The target was an HTH merR-type domain-containing protein from Actinomycetes, possibly a single domain of it: MDARFFDISDDTPVYVISVAAQLSGLHPQTLRQYDRLGLVSPGRTAGRGRLYSTRDIVLLREVQRLSQEHGINLAGIKRILELETENMRLHEEVTRLRGELAMLRALVRYELPPA

The starting binder was a nanobody (VHH) of 126 residues: EVQLVESGGGLVQPGGSLRLSCAASGFRFSLYAMSWVRQAPGKGLEWIGKIAILGDTNQNPSLKSLVTISRDNSKNTLYLQMNSLRAEDTATYYCAVDKPTGLGYNRYGIDGLDYWGQGTTVTVSS

Here is the predicted structure of the unmutated complex.
């Protein structure tokens, strides 16, 4: 079967701007604006220039939804997305550190000689 | 806070069916691929499959005919439908966020999974 569809990650930059605009329902100039603002920035592939991933397309749709449905300006949307990303990163780090702490506490207790 | 909460586990007879749910909160669910994993008593973790952000699925080949993974982004919910259950399907079932690889291709299996739920237990017994 065609495993190519399942091998492409959501982060693989595969869509030129015209296709990304079509898939997101936005004008290409809007995509360029969002890139300039650092709101949604496409990746690059050697020899192919600027390309958007599937994740970028979903993110473009989310930005449009926040702008249209909630009336949040683009600077606010950018800050919301940044804070959500930072929150997820911090939760991951806390989970990792708690695991390391638990491991080290077990090792220290196990290694201590009887009094 | 980031949370994944599995539900729908319980006792089921061999040959039966069960649908598990994973309720997500605290993050933009629609932006992340999600995986199901299980751990049978006394065994290691076994990756069941993943669902990409637009709904494409990849599944452990040994389980492909028995399970269906789906998602409802409007409800922030991931689903696992299991059919024709057997005693060896007795396990704790977890959902997890399948983090981006940065490598341009999918990872399969448990590497890169994060934000694991606490699990829901399925027991297949007569």
């Amino acid at each position: 079967m065609d495993a190519r569809f399942f091998d492409i990650s959501d982060d693989t930059p595969v869509y030129v701007i015209s296709v990304a605009a079509q898939l997101s329902g936005l004008h290409p100039q809007t995509l360029r604006q969002y890139d300039r603002l650092g709101l949604v920035s496409p990746g690059r592939t050697a020899g192919r220039g600027r390309l958007y991933s599937t994740r970028d397309i979903v993110l473009l749709r989310e930005v449009q939804r926040l702008s249209q449905e909630h009336g949040i300006n683009l600077a606010g949307i950018k800050r919301i997305l940044e804070l959500e990303t930072e929150n997820m990163r911090l939760h991951e780090e806390v989970t990792r550190l708690r695991g390391e702490l638990a491991m080290l506490r077990a090792l220290v207790r196990y290694e201590l000689p009887p009094a | 806070e980031v949370q994944l909460v599995e539900s729908g586990g319980g006792l089921v007879q061999p040959g039966g069916s069960l649908r598990l749910s994973c309720a997500a909160s605290g993050f933009r669910f629609s932006l992340y691929a999600m995986s199901w994993v299980r751990q049978a008593p006394g065994k290691g973790l076994e990756w069941i499959g993943k669902i990409a952000i637009l709904g494409d699925t990849n599944q452990n080949p040994s389980l492909k005919s028995l399970v269906t993974i789906s998602r409802d982004n409007s409800k922030n919910t991931l689903y696992l439908q299991m059919n024709s259950l057997r005693a060896e399907d007795t396990a704790t079932y977890y959902c997890a966020v399948d983090k981006p690889t940065g490598l341009g291709y999918n990872r399969y299996g448990i590497d890169g999974l994060d934000y694991w739920g606490q699990g829901t237990t399925v027991t297949v017994s007569s």

The target site combined helical surface with a loop running from Phe6 to Thr12, rich in aspartate and small polar residues. The helices offered hydrophobic side chains, including Val58, Leu59 and Met88, among charged ones such as Arg55, Glu62, Glu84 and Glu92.

No experiments were involved: structures and binding outcomes alike were computational predictions. Each trial made one change to the running best, the highest-ranked binder up to that point. Residues are numbered sequentially along each chain, not by an antibody scheme.

## Trial 1: Position 53

With leucine in place of Ile53 in the binder's CDR2, predicted binding improved on the starting design. The start had no reliable bound model, so there were no old contacts to compare. Leu53 lay against target Asp10, Arg55 and Val58, and its backbone hydrogen-bonded to that aspartate. Moving the side chain's branch one carbon outward may have suited this junction of loop and helix. The change was kept.

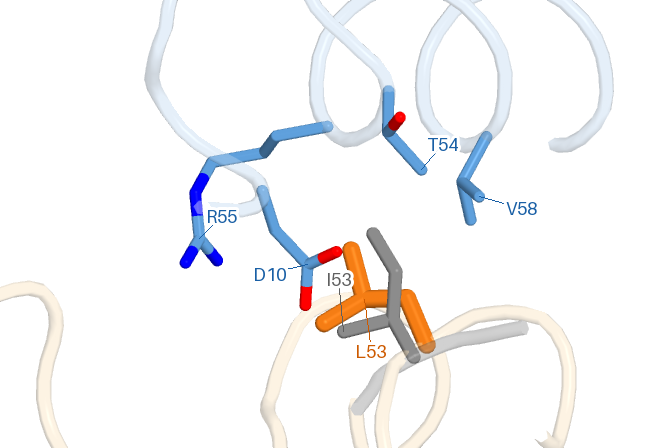
Leucine (orange) in place of binder Ile53 (gray), with target Asp10, Thr54, Arg55 and Val58 in blue. The close-ups each come from a single predicted structure, whose polar contacts are dashed; only those that persist from model to model count as bonds in the text.

## Trial 2: Position 53

The computed outcome for methionine in place of binder Leu53 was a loss against the running best. Methionine kept the same contacts with target Asp10, Arg55 and Val58, and binder Pro61 even gained one with target Phe5, so the contacts did not explain the result. Holding a more flexible side chain still may have carried a cost. Leucine stayed.

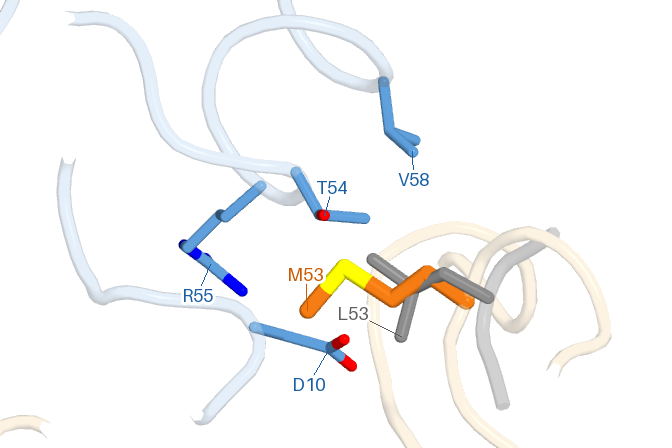
Methionine in place of binder Leu53, with target Asp10, Thr54, Arg55 and Val58.

## Trial 3: Position 103

Glycine in place of Leu103, in the binder's CDR3, was modelled as probably a better binder than the running best. The leucine had made no consistent contact, whereas the glycine backbone hydrogen-bonded to target Ser9. Binder Thr101 also gained hydrogen bonds to target Ser9 and Asp11, although binder Pro100 lost contact with the latter. Glycine's backbone freedom plausibly let CDR3 settle against the polar target loop. The change was carried forward.

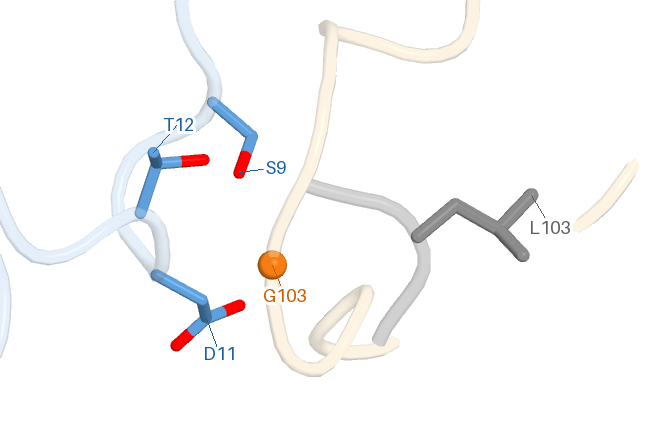
Glycine in place of binder Leu103, with the old binder laid onto the new pose beside target Ser9, Asp11 and Thr12.

## Trial 4: Position 108

With arginine in place of Tyr108 in CDR3, predicted binding stayed about level with the running best. The tyrosine's hydrogen bond to target Asp7 became a salt bridge. Pairing charges means partly stripping them of water, which may have cancelled the added attraction. Tyrosine was retained.

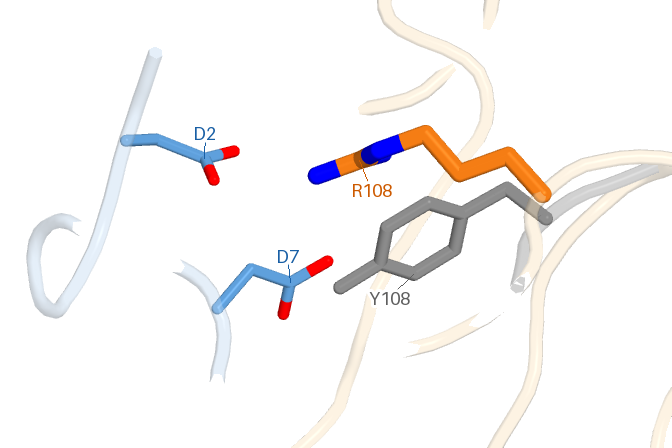
Arginine in place of binder Tyr108, with target Asp2 and Asp7.

## Trial 5: Position 100

For tyrosine in place of Pro100 in CDR3, the prediction was a loss relative to the running best. Proline had rested against target Arg55, but tyrosine found no lasting partner. Next door, binder Thr101 lost hydrogen bonds to target Ser9 and Asp11. The proline ring restricts the backbone, so it may have shaped the loop as well as supplying a contact. The change was dropped.

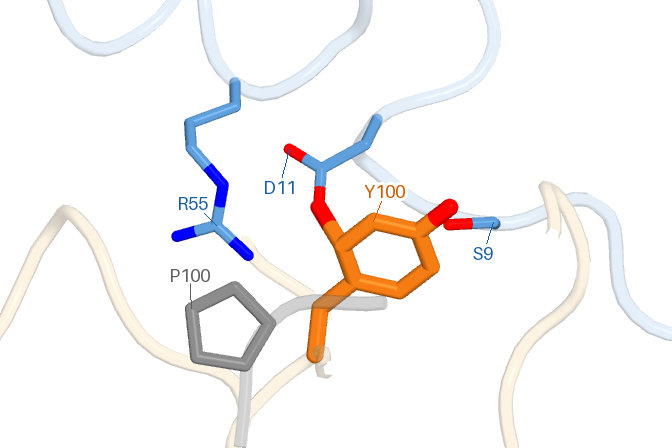
Tyrosine in place of binder Pro100, with target Ser9, Asp11 and Arg55.

## Trial 6: Position 28

Lysine in place of Arg28, in CDR1, was predicted to give a far worse binder than the running best. Arginine had formed salt bridges with target Glu62 and Glu84, despite the like charge of target Arg65 nearby, and lysine kept both. Binder Ser30 lost its hydrogen bond to target Glu62, while the backbone of binder Gly26 gained one to target Asn87.

These shifts hardly explained so large a drop. Arginine's broad, flat guanidinium group may have spanned the glutamates with better geometry than lysine's compact amine. Arginine stayed.

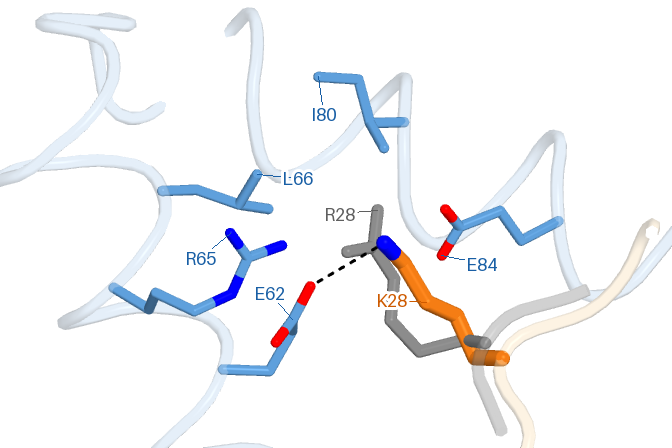
Lysine in place of binder Arg28, with target Glu62, Arg65, Leu66, Ile80 and Glu84.

## Trial 7: Position 101

With arginine in place of Thr101 in CDR3, computed binding was essentially unchanged from the running best. Threonine had hydrogen-bonded to target Ser9 and Asp11. Arginine held no stable contact, and binder Gly102 and Gly104 lost backbone hydrogen bonds to the same target loop. In possible compensation, binder Lys99 formed a salt bridge with target Glu92, and binder Pro100 met target Asp11. Threonine was retained.

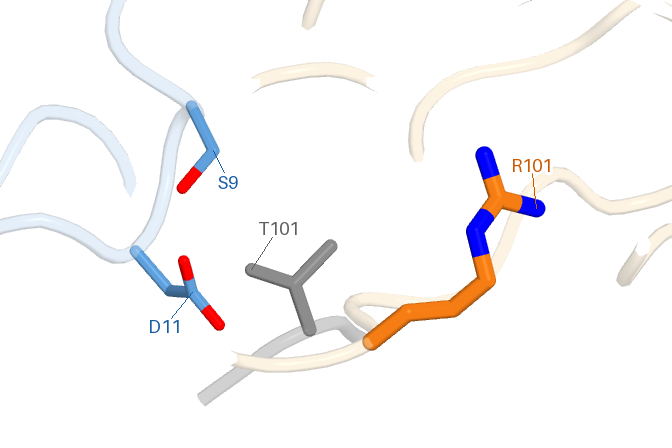
Arginine in place of binder Thr101, with target Ser9 and Asp11.

## Trial 8: Position 28

The predicted outcome for proline in place of binder Arg28 was a large loss against the running best. The complex could no longer be modelled with confidence, leaving no new contacts to read. Proline has no charge with which to replace the salt bridges to target Glu62 and Glu84, and its ring may also have distorted CDR1. The change was discarded.

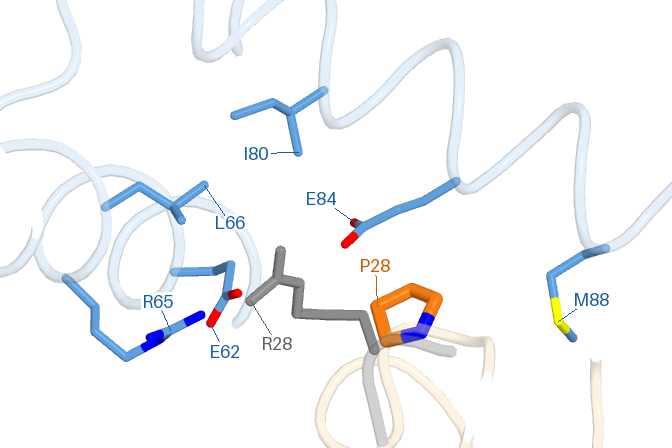
Proline in place of binder Arg28, with target Glu62, Arg65, Leu66, Ile80, Glu84 and Met88.

## Trial 9: Position 31

Phenylalanine in place of Leu31, in CDR1, was modelled as a much poorer binder than the running best. Like leucine, it touched target Val58 and Leu59 and made a backbone hydrogen bond to target Arg55, and it also reached target Glu62. However, binder Ser30 lost its hydrogen bond to that glutamate, and binder Leu54 came away from target Val58. The ring may have been too bulky to fit without displacing its neighbours. Leucine stayed.

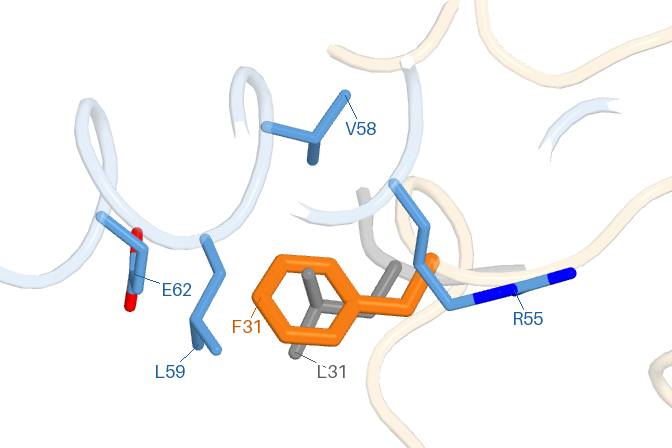
Phenylalanine in place of binder Leu31, with target Arg55, Val58, Leu59 and Glu62.

## Trial 10: Position 115

With lysine in place of Tyr115, at the end of CDR3, predicted binding remained close to that of the running best. Tyrosine had lain along target Met88, His91 and Glu92, hydrogen-bonding to the backbone of their helix, whereas lysine made no persistent contact. That so much could go without a penalty suggested that the tyrosine brought little net benefit. The change was not adopted.

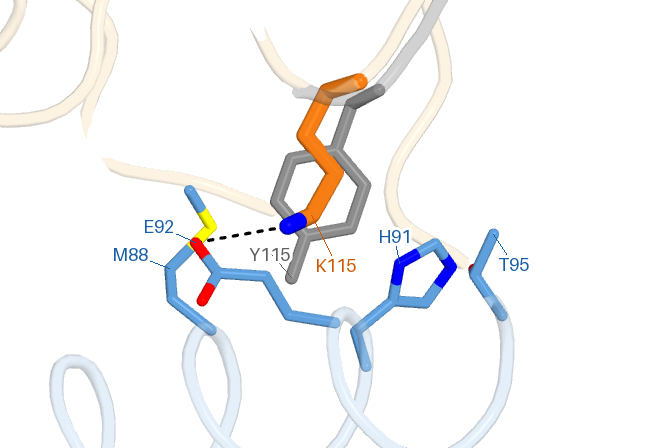
Lysine in place of binder Tyr115, with target Met88, His91, Glu92 and Thr95.

## Trial 11: Position 115

For asparagine in place of binder Tyr115, the computed outcome was a gain over the running best. The tyrosine's contacts gave way to a hydrogen bond with target His91, and Val2 of the binder's framework came to rest on target Met88. A short, neutral amide may have supplied a well-placed polar contact while letting the framework approach the helix. Asn115 joined the running best.

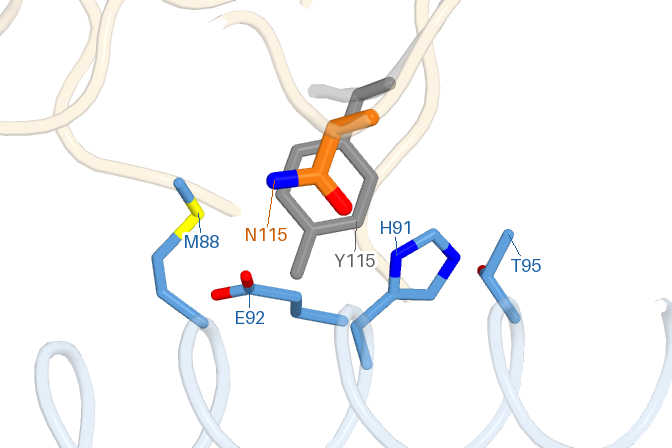
Asparagine in place of binder Tyr115, with target Met88, His91, Glu92 and Thr95.

## Trial 12: Position 100

Tyrosine in place of binder Pro100, now alongside Asn115, was modelled as probably a worse binder than the running best. As in trial 5, the contact with target Arg55 disappeared, tyrosine secured nothing in return, and binder Thr101 lost hydrogen bonds to target Ser9 and Asp11. Since those bonds had been lost without a net cost in trial 7, proline's own contact or rigidity may have mattered more. Proline stayed.

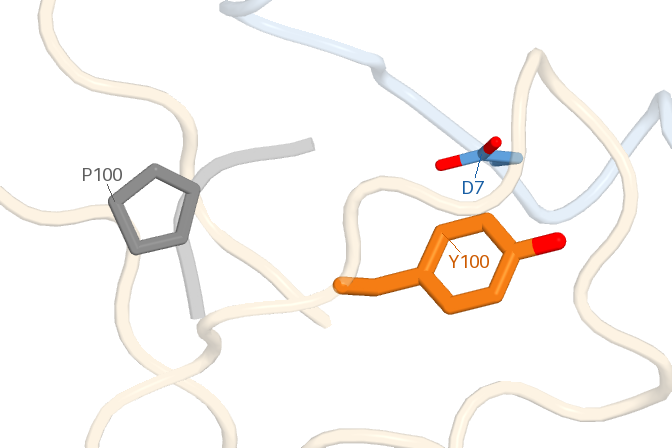
Tyrosine in place of binder Pro100, with the old binder laid onto the new pose beside target Asp7.

## Trial 13: Position 30

With valine in place of Ser30 in CDR1, predicted binding improved on the running best. Serine's hydrogen bond to target Glu62 was exchanged for hydrophobic contact with target Val58. Elsewhere, binder Val2 reached target Asn87, and binder Gly102 lost a backbone hydrogen bond to target Asp11.

Valine plausibly extended the nonpolar cluster that binder Leu31, Leu53 and Leu54 formed around target Val58. The result also cast doubt on the lost serine bond as the cause of the drops in trials 6 and 9. The change was kept.

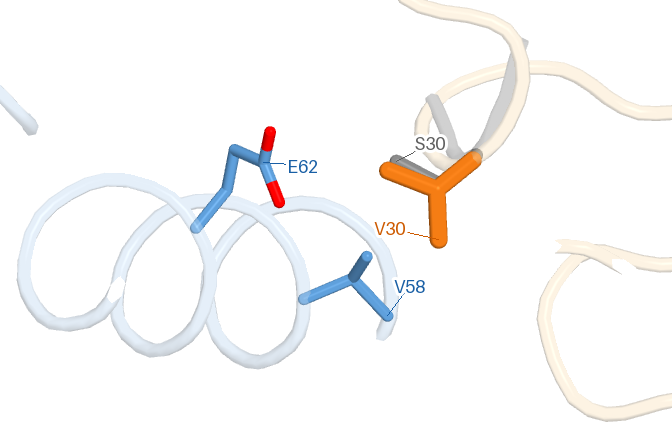
Valine in place of binder Ser30, with target Val58 and Glu62.

## Trial 14: Position 100

The outcome for aspartate in place of binder Pro100 was a predicted loss against the running best. Aspartate gave up the contact with target Arg55 and only grazed target Ser9 and Asp11. Binder Thr101 lost hydrogen bonds to those two residues, and binder Val2 left target Asn87. A negative charge beside an acidic loop may have hurt, but tyrosine had also fared poorly here, pointing to the removal of proline as the shared cause. The change was dropped.

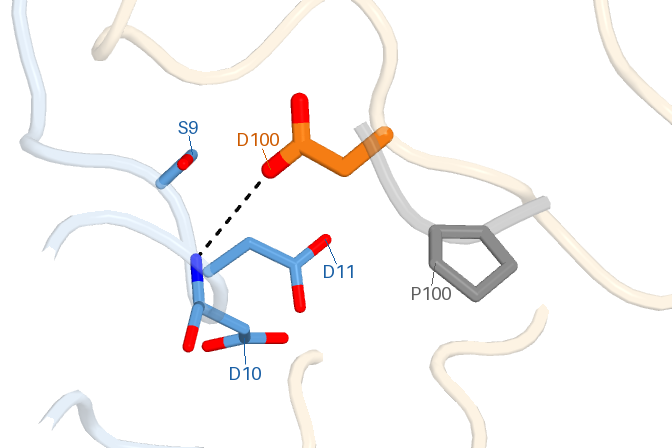
Aspartate in place of binder Pro100, with the old binder laid onto the new pose beside target Ser9, Asp10 and Asp11.

## Trial 15: Position 31

Phenylalanine in place of binder Leu31, this time next to Val30, was predicted to give a far worse binder than the running best. Leucine had sat against target Val58 and Leu59, but the variant yielded no dependable bound structure whose contacts could explain the loss. The result was consistent with the crowding inferred in trial 9. Leucine was retained.

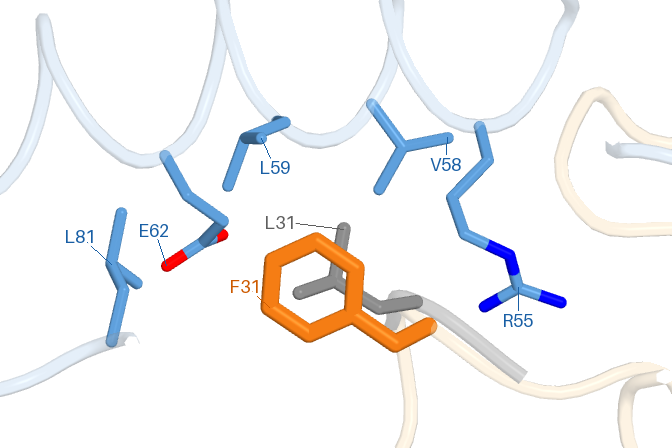
Phenylalanine in place of binder Leu31, with target Arg55, Val58, Leu59, Glu62 and Leu81.

## Trial 16: Position 105

With serine in place of Tyr105 in CDR3, modelled binding held roughly steady relative to the running best. Tyrosine had covered target Phe5 through Ile8, while serine merely brushed target Asp7 and Ser9. Binder Gly103 and Gly104 lost hydrogen bonds to target Ser9, and binder Lys99 lost its salt bridge with target Glu92. New hydrogen bonds, from binder Asn106 to the backbone of target Ile8 and from the backbone of binder Asn115 to target Glu92, may have made up the difference. Tyrosine stayed.

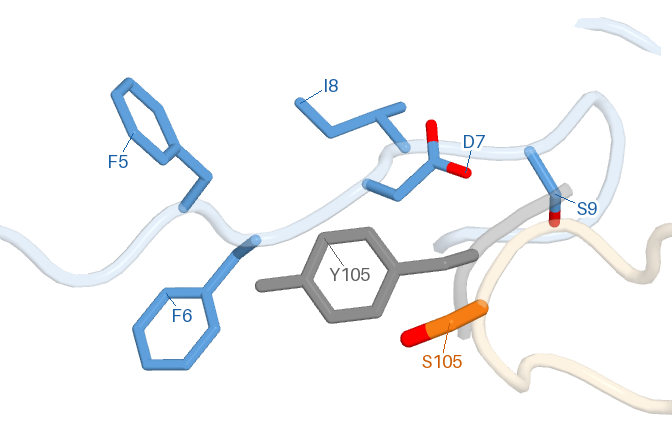
Serine in place of binder Tyr105, with target Phe5, Phe6, Asp7, Ile8 and Ser9.

## Trial 17: Position 28

For tryptophan in place of binder Arg28, the computed outcome was a large loss against the running best. Tryptophan hydrogen-bonded to target Glu62 and spread across target Leu66, Ile80, Leu81 and Glu84, but the salt bridges to both glutamates were gone. Binder Val2 also parted from target Asn87 and Met88, and binder Val97 from that methionine. Broader hydrophobic contact apparently could not replace arginine's charge and shape. The change was discarded.

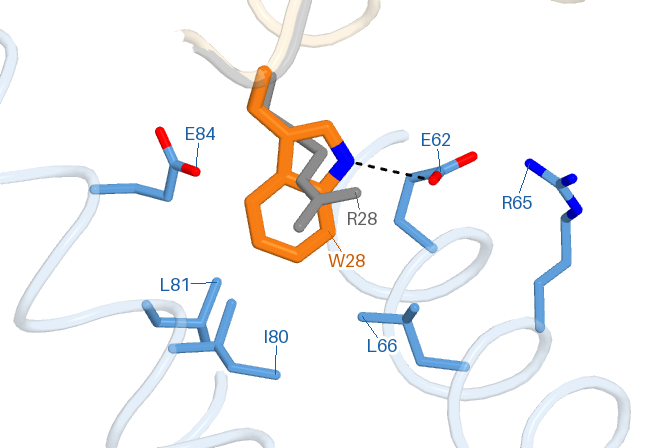
Tryptophan in place of binder Arg28, with target Glu62, Arg65, Leu66, Ile80, Leu81 and Glu84.

## What the predictions favored

The best design overall came from trial 13 and combined Val30, Leu53, Gly103 and Asn115. It had a confidently modelled interface and was predicted to bind far better than the start.

Its sequence was: EVQLVESGGGLVQPGGSLRLSCAASGFRFVLYAMSWVRQAPGKGLEWIGKIALLGDTNQNPSLKSLVTISRDNSKNTLYLQMNSLRAEDTATYYCAVDKPTGGGYNRYGIDGLDNWGQGTTVTVSS

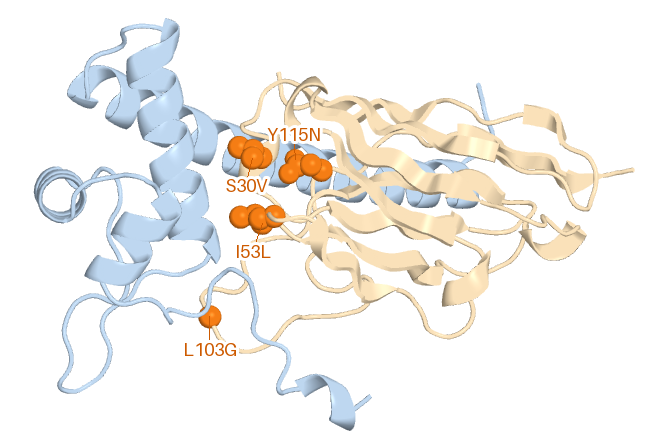
The whole final complex, with the target pale blue, the binder pale orange and the side chains that differ from the start as orange spheres.

On the target's helices, the predictions favored arginine at binder position 28, bridging target Glu62 and Glu84, and medium-sized aliphatic side chains around target Val58: valine at binder position 30 and leucine at 31 and 53. Near target His91 they favored a small, neutral asparagine at binder position 115, with binder Val2, Phe27, Tyr32 and Val97 gathered around target Met88.

Along the target's acidic loop, the shape of CDR3 seemed to count most, with proline preferred at binder position 100 and glycine at 103. Binder positions 101, 105 and 108 also touched this loop, but each tolerated the one alternative tried.

The predictions argued most strongly against replacing binder Arg28, even with lysine, and against a bulky ring at binder position 31. They also disfavored methionine at binder position 53 and giving up the proline at 100.